# An antibody Fv against nicotinamide-nucleotide amidase, one side chain at a time

An aspartate sits in a loop of nicotinamide-nucleotide amidase from Pseudomonadota, right where the two chains of our starting antibody come together on it. Neighbouring helices, with a mix of charged and nonpolar side chains, make up most of the remaining site. Every structure and binding outcome here is computed, not measured.

Target sequence: MADDALIALAAEVGASLKQRGWMLALAESCTGGGIAEAITAVPGSSAWFDRGFVTYSNASKIDMLGVQSETLDAHGAVSREVVLQMAQGALRNSQAQVSIAVSGIAGPDGGTPEKPVGTVWLAWAVEDGEMLSECHRFDGSRREVRYQSALVALERLLAVLR

Starting design: VH: QVQLQETGGGLVQPGASMKLSCKASGFSSDYYFLYWVRQRPGQGLEWVAWILFGSGRTDYNDKVKGRATITRDTSSNTAYLQMSSLTSEDTAVYYCARKLVYLQYWGQGTTVTVSS VL: DIVLTQTPLTLPVSPGQRATISCRASQSYLDISPNSLQWYQQKPGQPPKLLVYWADTLESGVPARFSGSGSGTDFTLTIHPVEPEDFATYFCQQYYSSRLTFGGGTKLEIK

The predicted pose of the binder on its target:
Amino acid sequence: MADDALIALAAEVGASLKQRGWMLALAESCTGGGIAEAITAVPGSSAWFDRGFVTYSNASKIDMLGVQSETLDAHGAVSREVVLQMAQGALRNSQAQVSIAVSGIAGPDGGTPEKPVGTVWLAWAVEDGEMLSECHRFDGSRREVRYQSALVALERLLAVLR
Amino acid sequence: QVQLQETGGGLVQPGASMKLSCKASGFSSDYYFLYWVRQRPGQGLEWVAWILFGSGRTDYNDKVKGRATITRDTSSNTAYLQMSSLTSEDTAVYYCARKLVYLQYWGQGTTVTVSS
Amino acid sequence: DIVLTQTPLTLPVSPGQRATISCRASQSYLDISPNSLQWYQQKPGQPPKLLVYWADTLESGVPARFSGSGSGTDFTLTIHPVEPEDFATYFCQQYYSSRLTFGGGTKLEIK
């Protein structure tokens, strides 16, 4: 279950989304649904949360979100290009006005010198608006990398909604 | 309300060791960084070390590596900074700070004076 | 490690004027977007207080007269208009993989 700090942040995001009349959609890979868990732990979140896509495999990124296989081949799943396509796909395949996408290497294995364990790309997309992307190099265990990813995902969205 | 309280400061002789404590209250999560940051008299801020409360992973400023150890006790929400071989350059106010995404919460600091 | 160079070291201003404080990083982290740079205020005898995070995002409760900008190696904190309570020391801070670096500080003084 999500902890108090993550749930409190989700509640603040929810209040901002409700004020705008907006719905949120998620595209989660390395976080495995942890962002959706924090969101749905907030009572009444069905008023501002539409859906989450857990696209753990490359095939599911293609099938569910329309990520291009060419982009996956050229940049890998943990990349600015793929996470932006994931965020766009989450908007296209939902009723949401804003989306979050997360793709990264939570470890303990799977890192390379260019993309070490803890490398996480995030994207935020607003319908008919700007897109943002960020790369983070999180320290910690697999659980801590996933948790930090969820915190950044929600905190940056809250800042965008201000 | 989240609060951080540092203790363990005081007057210490050169070459001795110290152990500082930082107790967190008003917050129950294990998923945060606890940082030690110090400030020499009339000087700026200098990072000393951090610990992730959940895993116990740590990192140190190179200036203190080899003589500093940061630990934690999850049951009491307390972090500790031990330093050995103290010199006058270690005289400072030592702050603890908590990071989830950024360093939002800071303690009031504890003063360590290294003097003969 | 990164060195953060703040200018000026001391900035005399009168209340009502604009104050501009610069922070320059010795290298850019291409993998870290502007979210790695913070600004803090510190008054004598007090711990630092966060003003701006991720280069341009205001912390909750910080007055709108504060703003941050910049990316790459060049970052700016602007205060306009300066109020009497703003006279303090300001630090920039950046991190990479959780290691922190602070700038040397800029003391904002009443002119």

Numbering runs sequentially along each chain, without an antibody scheme. Binder residues are marked VH or VL, and unmarked residues belong to the target.

That aspartate is D139. At the start, VH F33, VH W50 and VH L52 nestle around it, and VL S98 hydrogen-bonds to it. CDR-H2 also engages E144, while CDR-H3 and CDR-L2 cover L151, E155 and R156. Each trial starts from the best design so far and is judged against it.

## The rim and the D139 loop

Trial 1. Is VH S28T expected to enhance or reduce affinity?

Prediction: Reduce it, sharply. VH S28, in CDR-H1, only grazes D4, yet with threonine the complex cannot be modelled reliably. So faint a contact does not explain the cost of one methyl group. Serine stays.

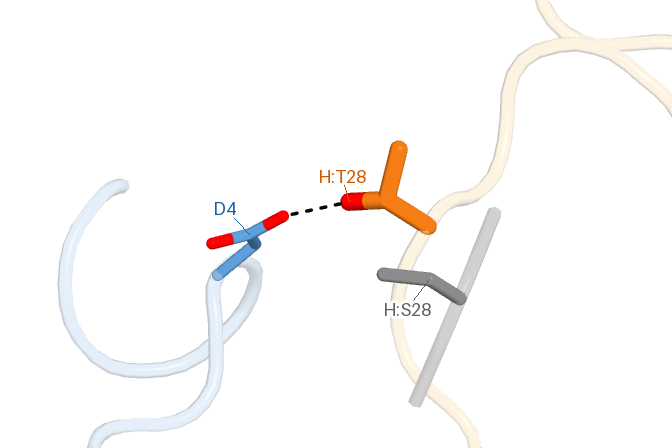
VH S28T beside D4, with the old side chain in gray, the new one in orange and the target in blue. Throughout, dashed lines are the polar contacts of just the one model drawn; the discussion ignores those that don't recur across predictions.

Trial 2. Would the Fv bind better or worse after VL D31E and VL S98K?

Prediction: Much worse, with no dependable binding position. VL D31 in CDR-L1 brushes C135, while VL S98 in CDR-L3 hydrogen-bonds to D139. Losing that hydroxyl is the more obvious suspect, but this trial cannot separate the substitutions. Neither is kept.

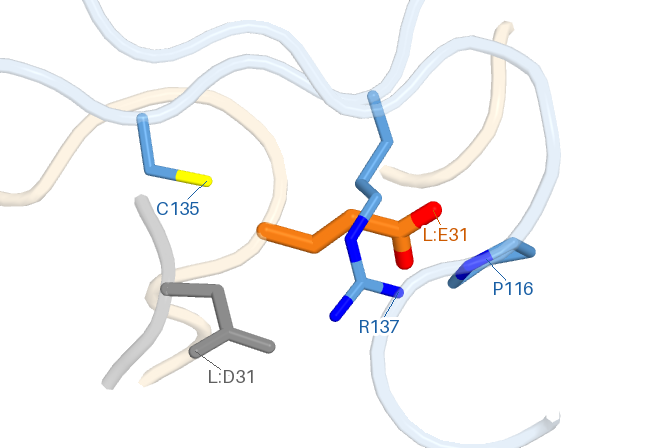
VL D31E near P116, C135 and R137, with the variant laid onto the earlier pose.

Trial 3. Does VH R57D retain, exceed or fall short of the predicted binding of the best design so far?

Prediction: It falls far short. The CDR-H2 arginine lies against G140 and hydrogen-bonds to its backbone; with aspartate, the Fv's placement becomes uncertain. Aspartate is shorter, cannot donate that bond and may be repelled by D139 and E144. Arginine stays.

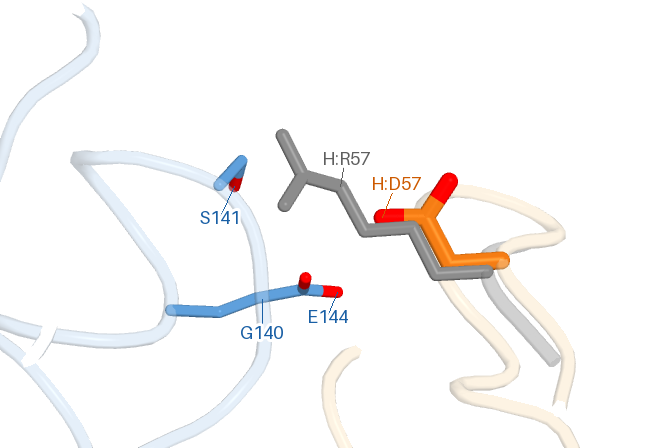
VH R57D overlaid on the earlier pose, with G140, S141 and E144.

Trial 4. How does VL S98K rate alone: does it help, hurt or make no difference?

Prediction: It hurts badly, leaving no reliable complex even without VL D31E. Lysine next to D139 might suggest a salt bridge, but serine already reaches the carboxylate, and a long side chain probably has no room. The substitution is dropped.

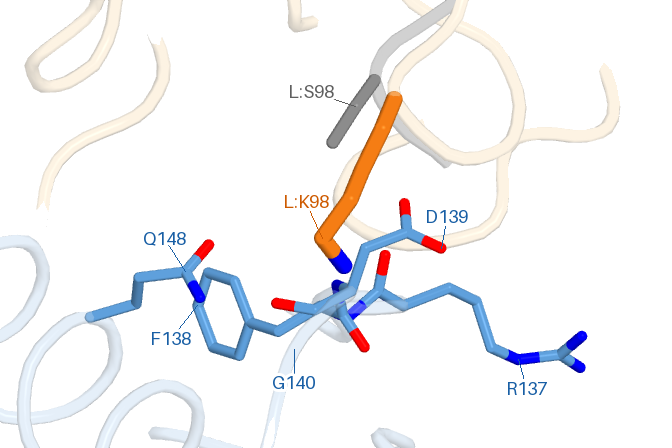
VL S98K overlaid on the earlier pose, among R137, F138, D139, G140 and Q148.

Trial 5. Are VH L52I and VL T57S together predicted to strengthen or weaken binding?

Prediction: Weaken it greatly, so both are discarded. VH L52 rests against D139 and E144, and VL T57 in CDR-L2 hydrogen-bonds to R156. The variant has no trustworthy placement. Isoleucine branches closer to the backbone than leucine and may fit poorly, though either change could be responsible.

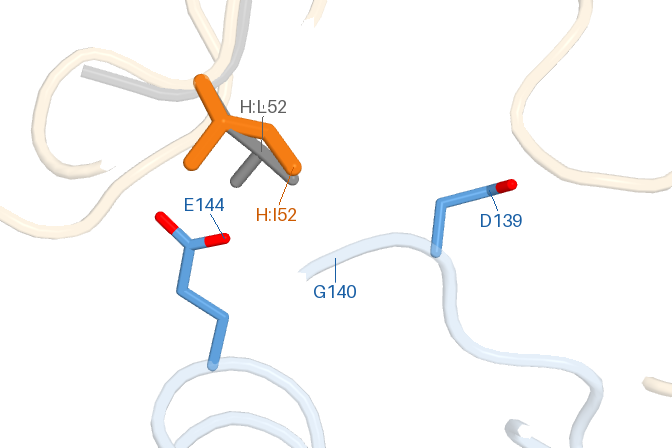
VH L52I overlaid on the earlier pose, beside D139, G140 and E144.

## CDR-L1 and the contacts around E144

Trial 6. In the computational model, does VL L30E tighten or loosen the complex?

Prediction: It tightens it, and VL L30E joins the best design so far. Neither leucine nor glutamate at this CDR-L1 position touches the target consistently, so contacts do not explain the gain. Glutamate may simply suit a position facing water.

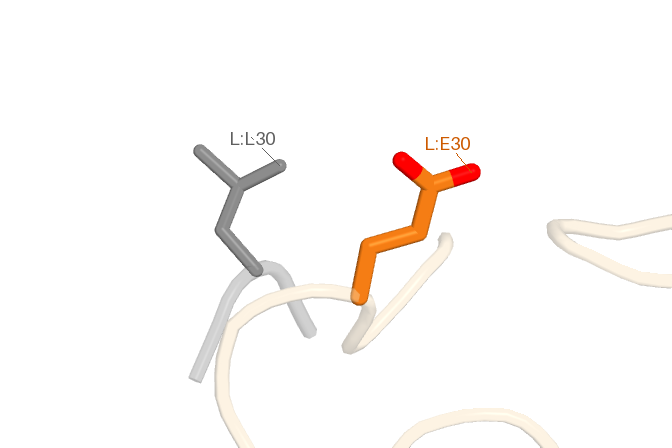
VL L30E, with no target residue close enough to draw.

Trial 7. Is the pair VH Y31F and VH G54R expected to enhance or reduce affinity?

Prediction: Reduce it severely. VH Y31 in CDR-H1 leans on R143 and Y147, and VH G54 in CDR-H2 lightly touches E144. The variant cannot be placed with confidence and is set aside. The missing tyrosine hydroxyl could matter, or arginine could crowd a turn suited to glycine.

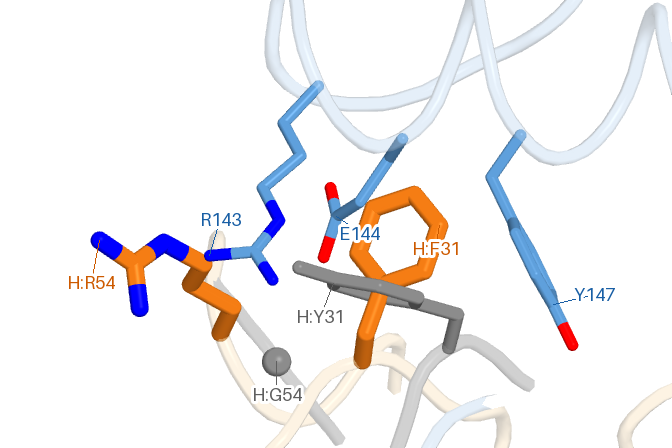
VH Y31F and VH G54R with R143, E144 and Y147.

Trial 8. Would binding be better or worse after VH F33M and VH G54L?

Prediction: Far worse, with no well-defined complex, so neither stays. Methionine removes the flat CDR-H1 ring that sits against D139 and Q148, while leucine adds bulk beside E144. Both replacements of VH G54 accompany large losses, hinting at limited space, but neither is isolated.

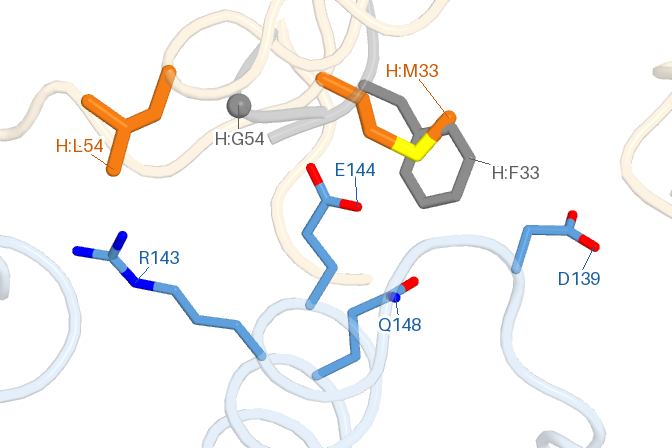
VH F33M and VH G54L with D139, R143, E144 and Q148.

Trial 9. Does VH S55T with VL I32Q retain, exceed or fall short of the current predicted binding?

Prediction: It falls well short and is dropped. VH S55 hydrogen-bonds to E144 through both backbone and side chain, and VL I32 in CDR-L1 lies against R137. The altered Fv finds no reliable position. Threonine's methyl may disturb the bonding geometry, or glutamine may be too polar to replace isoleucine.

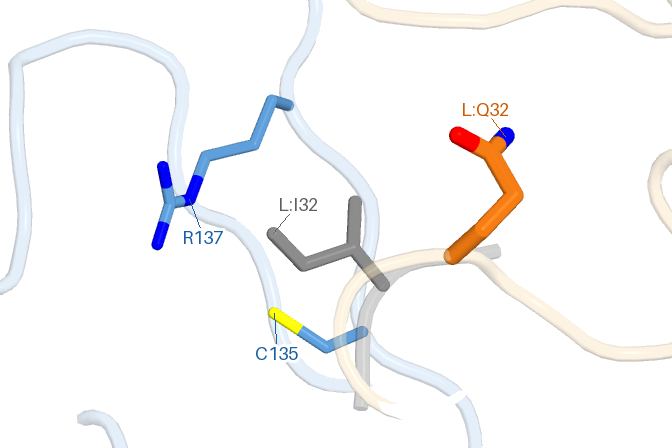
VL I32Q overlaid on the earlier pose, near C135 and R137.

## CDR-H3 and the helix bearing L151 and E155

Trial 10. Does VH L100Y help, hurt or make no difference?

Prediction: It hurts a great deal. Leucine touches L151, while tyrosine touches L151 and also reaches A5. The added contact does not account for the loss; perhaps a large ring with a polar tip fits this nonpolar patch awkwardly. Leucine stays.

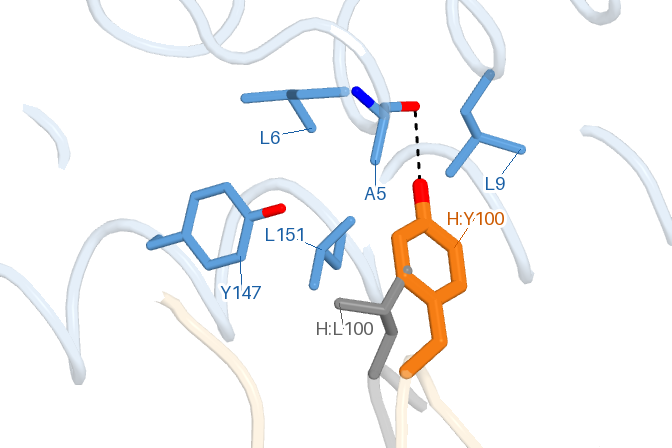
VH L100Y among A5, L6, L9, Y147 and L151.

Trial 11. Are VH L52G and VH Y102V predicted to strengthen or weaken binding?

Prediction: Weaken it substantially. Glycine keeps only a trace of leucine's contact with E144, and valine loses tyrosine's hydrogen bond and packing with E155. Elsewhere, VH F33 picks up G140 and VH S55 picks up S141, apparently too little to compensate. Neither substitution is kept.

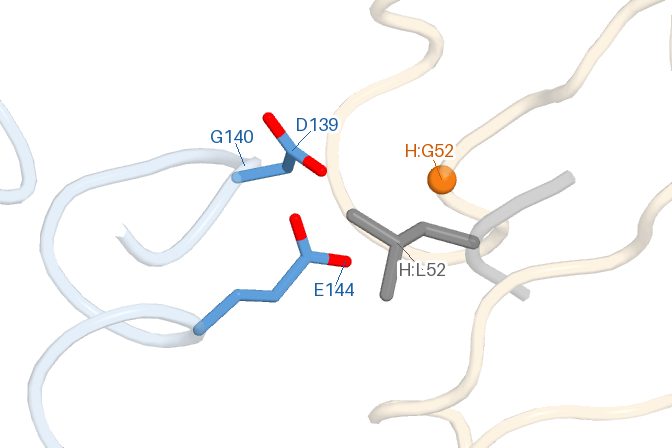
VH L52G beside D139, G140 and E144.

Trial 12. Do VH L100V and VL S98G tighten or loosen the modelled complex?

Prediction: They loosen it drastically, leaving its geometry uncertain. Valine shortens the side chain that meets L151, and glycine removes the hydroxyl that bonds to D139. Either could explain the result, and both are discarded.

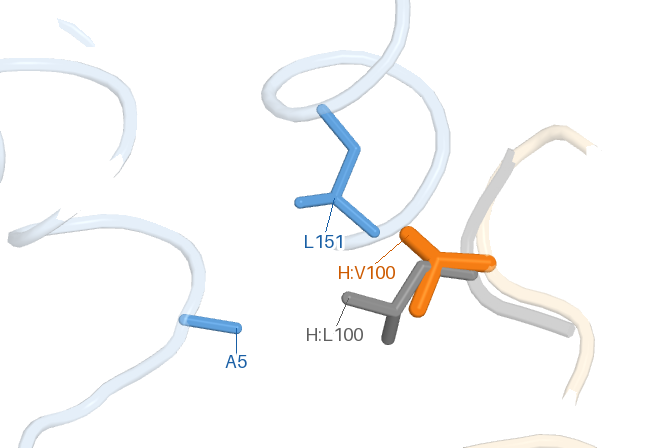
VH L100V overlaid on the earlier pose, near A5 and L151.

Trial 13. Is the pair VH V101I and VL T57L expected to enhance or reduce affinity?

Prediction: Enhance it, and both carry forward alongside VL L30E. VH I101 keeps valine's contacts with L151 and E155. VL T57 by now only skims R156, A159 and R162, whereas leucine settles against A159. VL W54 also gains a contact with V152. Fuller nonpolar packing along the helix is a plausible reason, though the credit belongs to the pair.

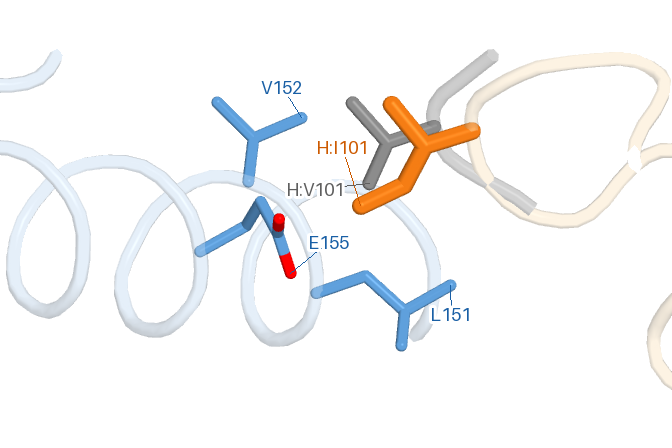
VH V101I with L151, V152 and E155.

## VL at R137 and D139

Trial 14. Would the Fv bind better or worse after VL I32F?

Prediction: Neither; it should be similar. Phenylalanine lies against R137 as isoleucine does, suggesting that this spot accepts different nonpolar shapes. With no clear gain, isoleucine stays.

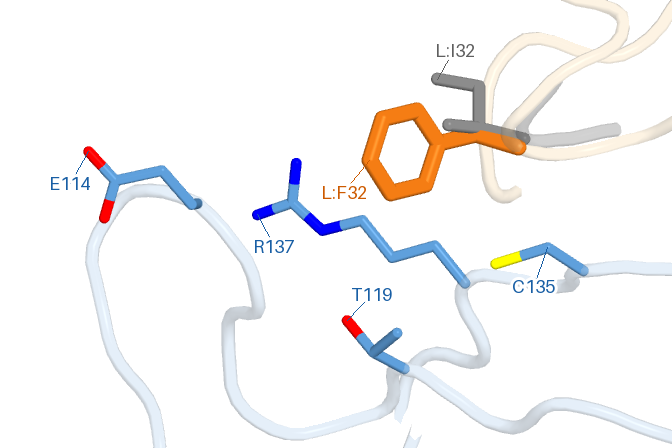
VL I32F with E114, T119, C135 and R137.

Trial 15. Does VH S55V with VL I32T retain, exceed or fall short of the current predicted binding?

Prediction: It falls far short, without a dependable placement, and is dropped. Valine cannot make serine's side-chain bond to E144, and threonine offers R137 less nonpolar surface than isoleucine. As in trial 9, these positions change together, so their effects remain entangled.

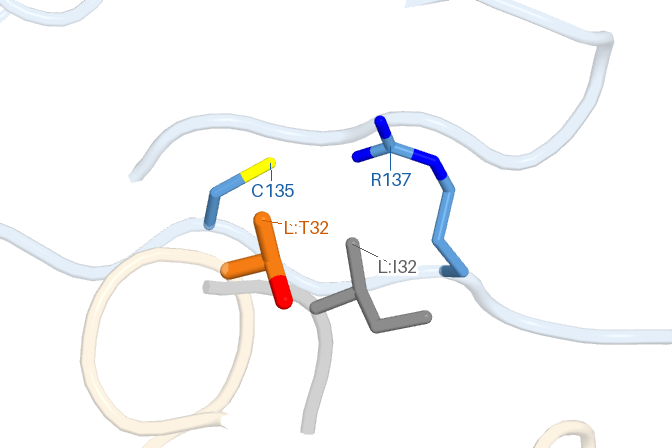
VL I32T overlaid on the earlier pose, near C135 and R137.

Trial 16. Is VL S98T helpful, harmful or neutral?

Prediction: Very harmful. Serine sits snugly on D139, bonding through backbone and hydroxyl, while threonine hardly reaches it. VL S97 also loses its bond to D139, VH L52 loses contact with it, and VH R57 trades its bond to the G140 backbone for a salt bridge with D139. One extra methyl seems to disrupt the whole arrangement, so serine stays.

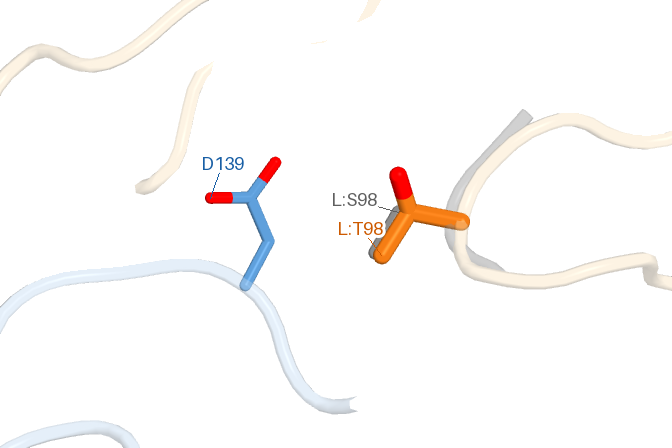
VL S98T beside D139.

## The whole interface

The best design overall carries VL L30E, VH V101I and VL T57L. It is predicted to bind far better than the start, with a confidently modelled interface.

Final design: VH: QVQLQETGGGLVQPGASMKLSCKASGFSSDYYFLYWVRQRPGQGLEWVAWILFGSGRTDYNDKVKGRATITRDTSSNTAYLQMSSLTSEDTAVYYCARKLIYLQYWGQGTTVTVSS VL: DIVLTQTPLTLPVSPGQRATISCRASQSYEDISPNSLQWYQQKPGQPPKLLVYWADLLESGVPARFSGSGSGTDFTLTIHPVEPEDFATYFCQQYYSSRLTFGGGTKLEIK

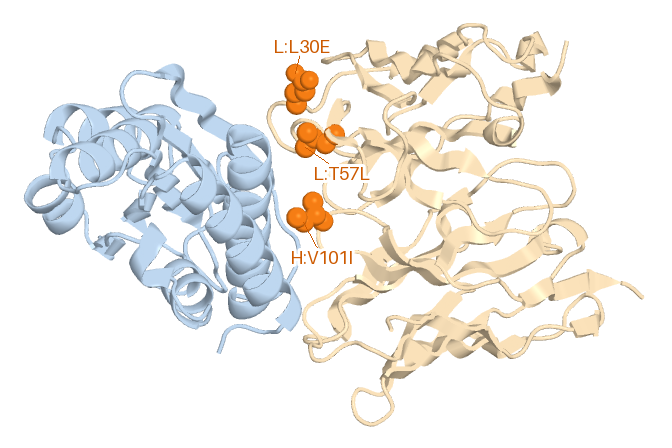
The final complex, with the target in pale blue, the binder in pale orange and side chains that differ from the start as orange spheres.

Around D139, the predictions favor small hydrogen-bond donors at VL S97 and VL S98, with packing from VH F33, VH W50 and VH L52. They also favor the long, positive VH R57, which reaches the G140 backbone. Lysine or threonine at VL 98 and aspartate at VH 57 are best avoided. Nearby, VH G54 and VH S55 bond to E144, and VH Y31 covers R143 and Y147. These look worth preserving, although that evidence comes from paired substitutions.

Along the helix, the predictions favor aliphatic side chains: leucine over tyrosine at VH 100 against L151, and VH I101 paired with VL L57. VL Y53 supplies a hydrogen bond to E155, and VL W54 spans V152, E155 and R156. At the rim, they favor glutamate over leucine at VL 30 and serine over threonine at VH 28, and accept isoleucine or phenylalanine at VL 32. Overall, they favor filling out the helix contacts modestly while keeping extra bulk away from the hydrogen bonds at D139 and E144.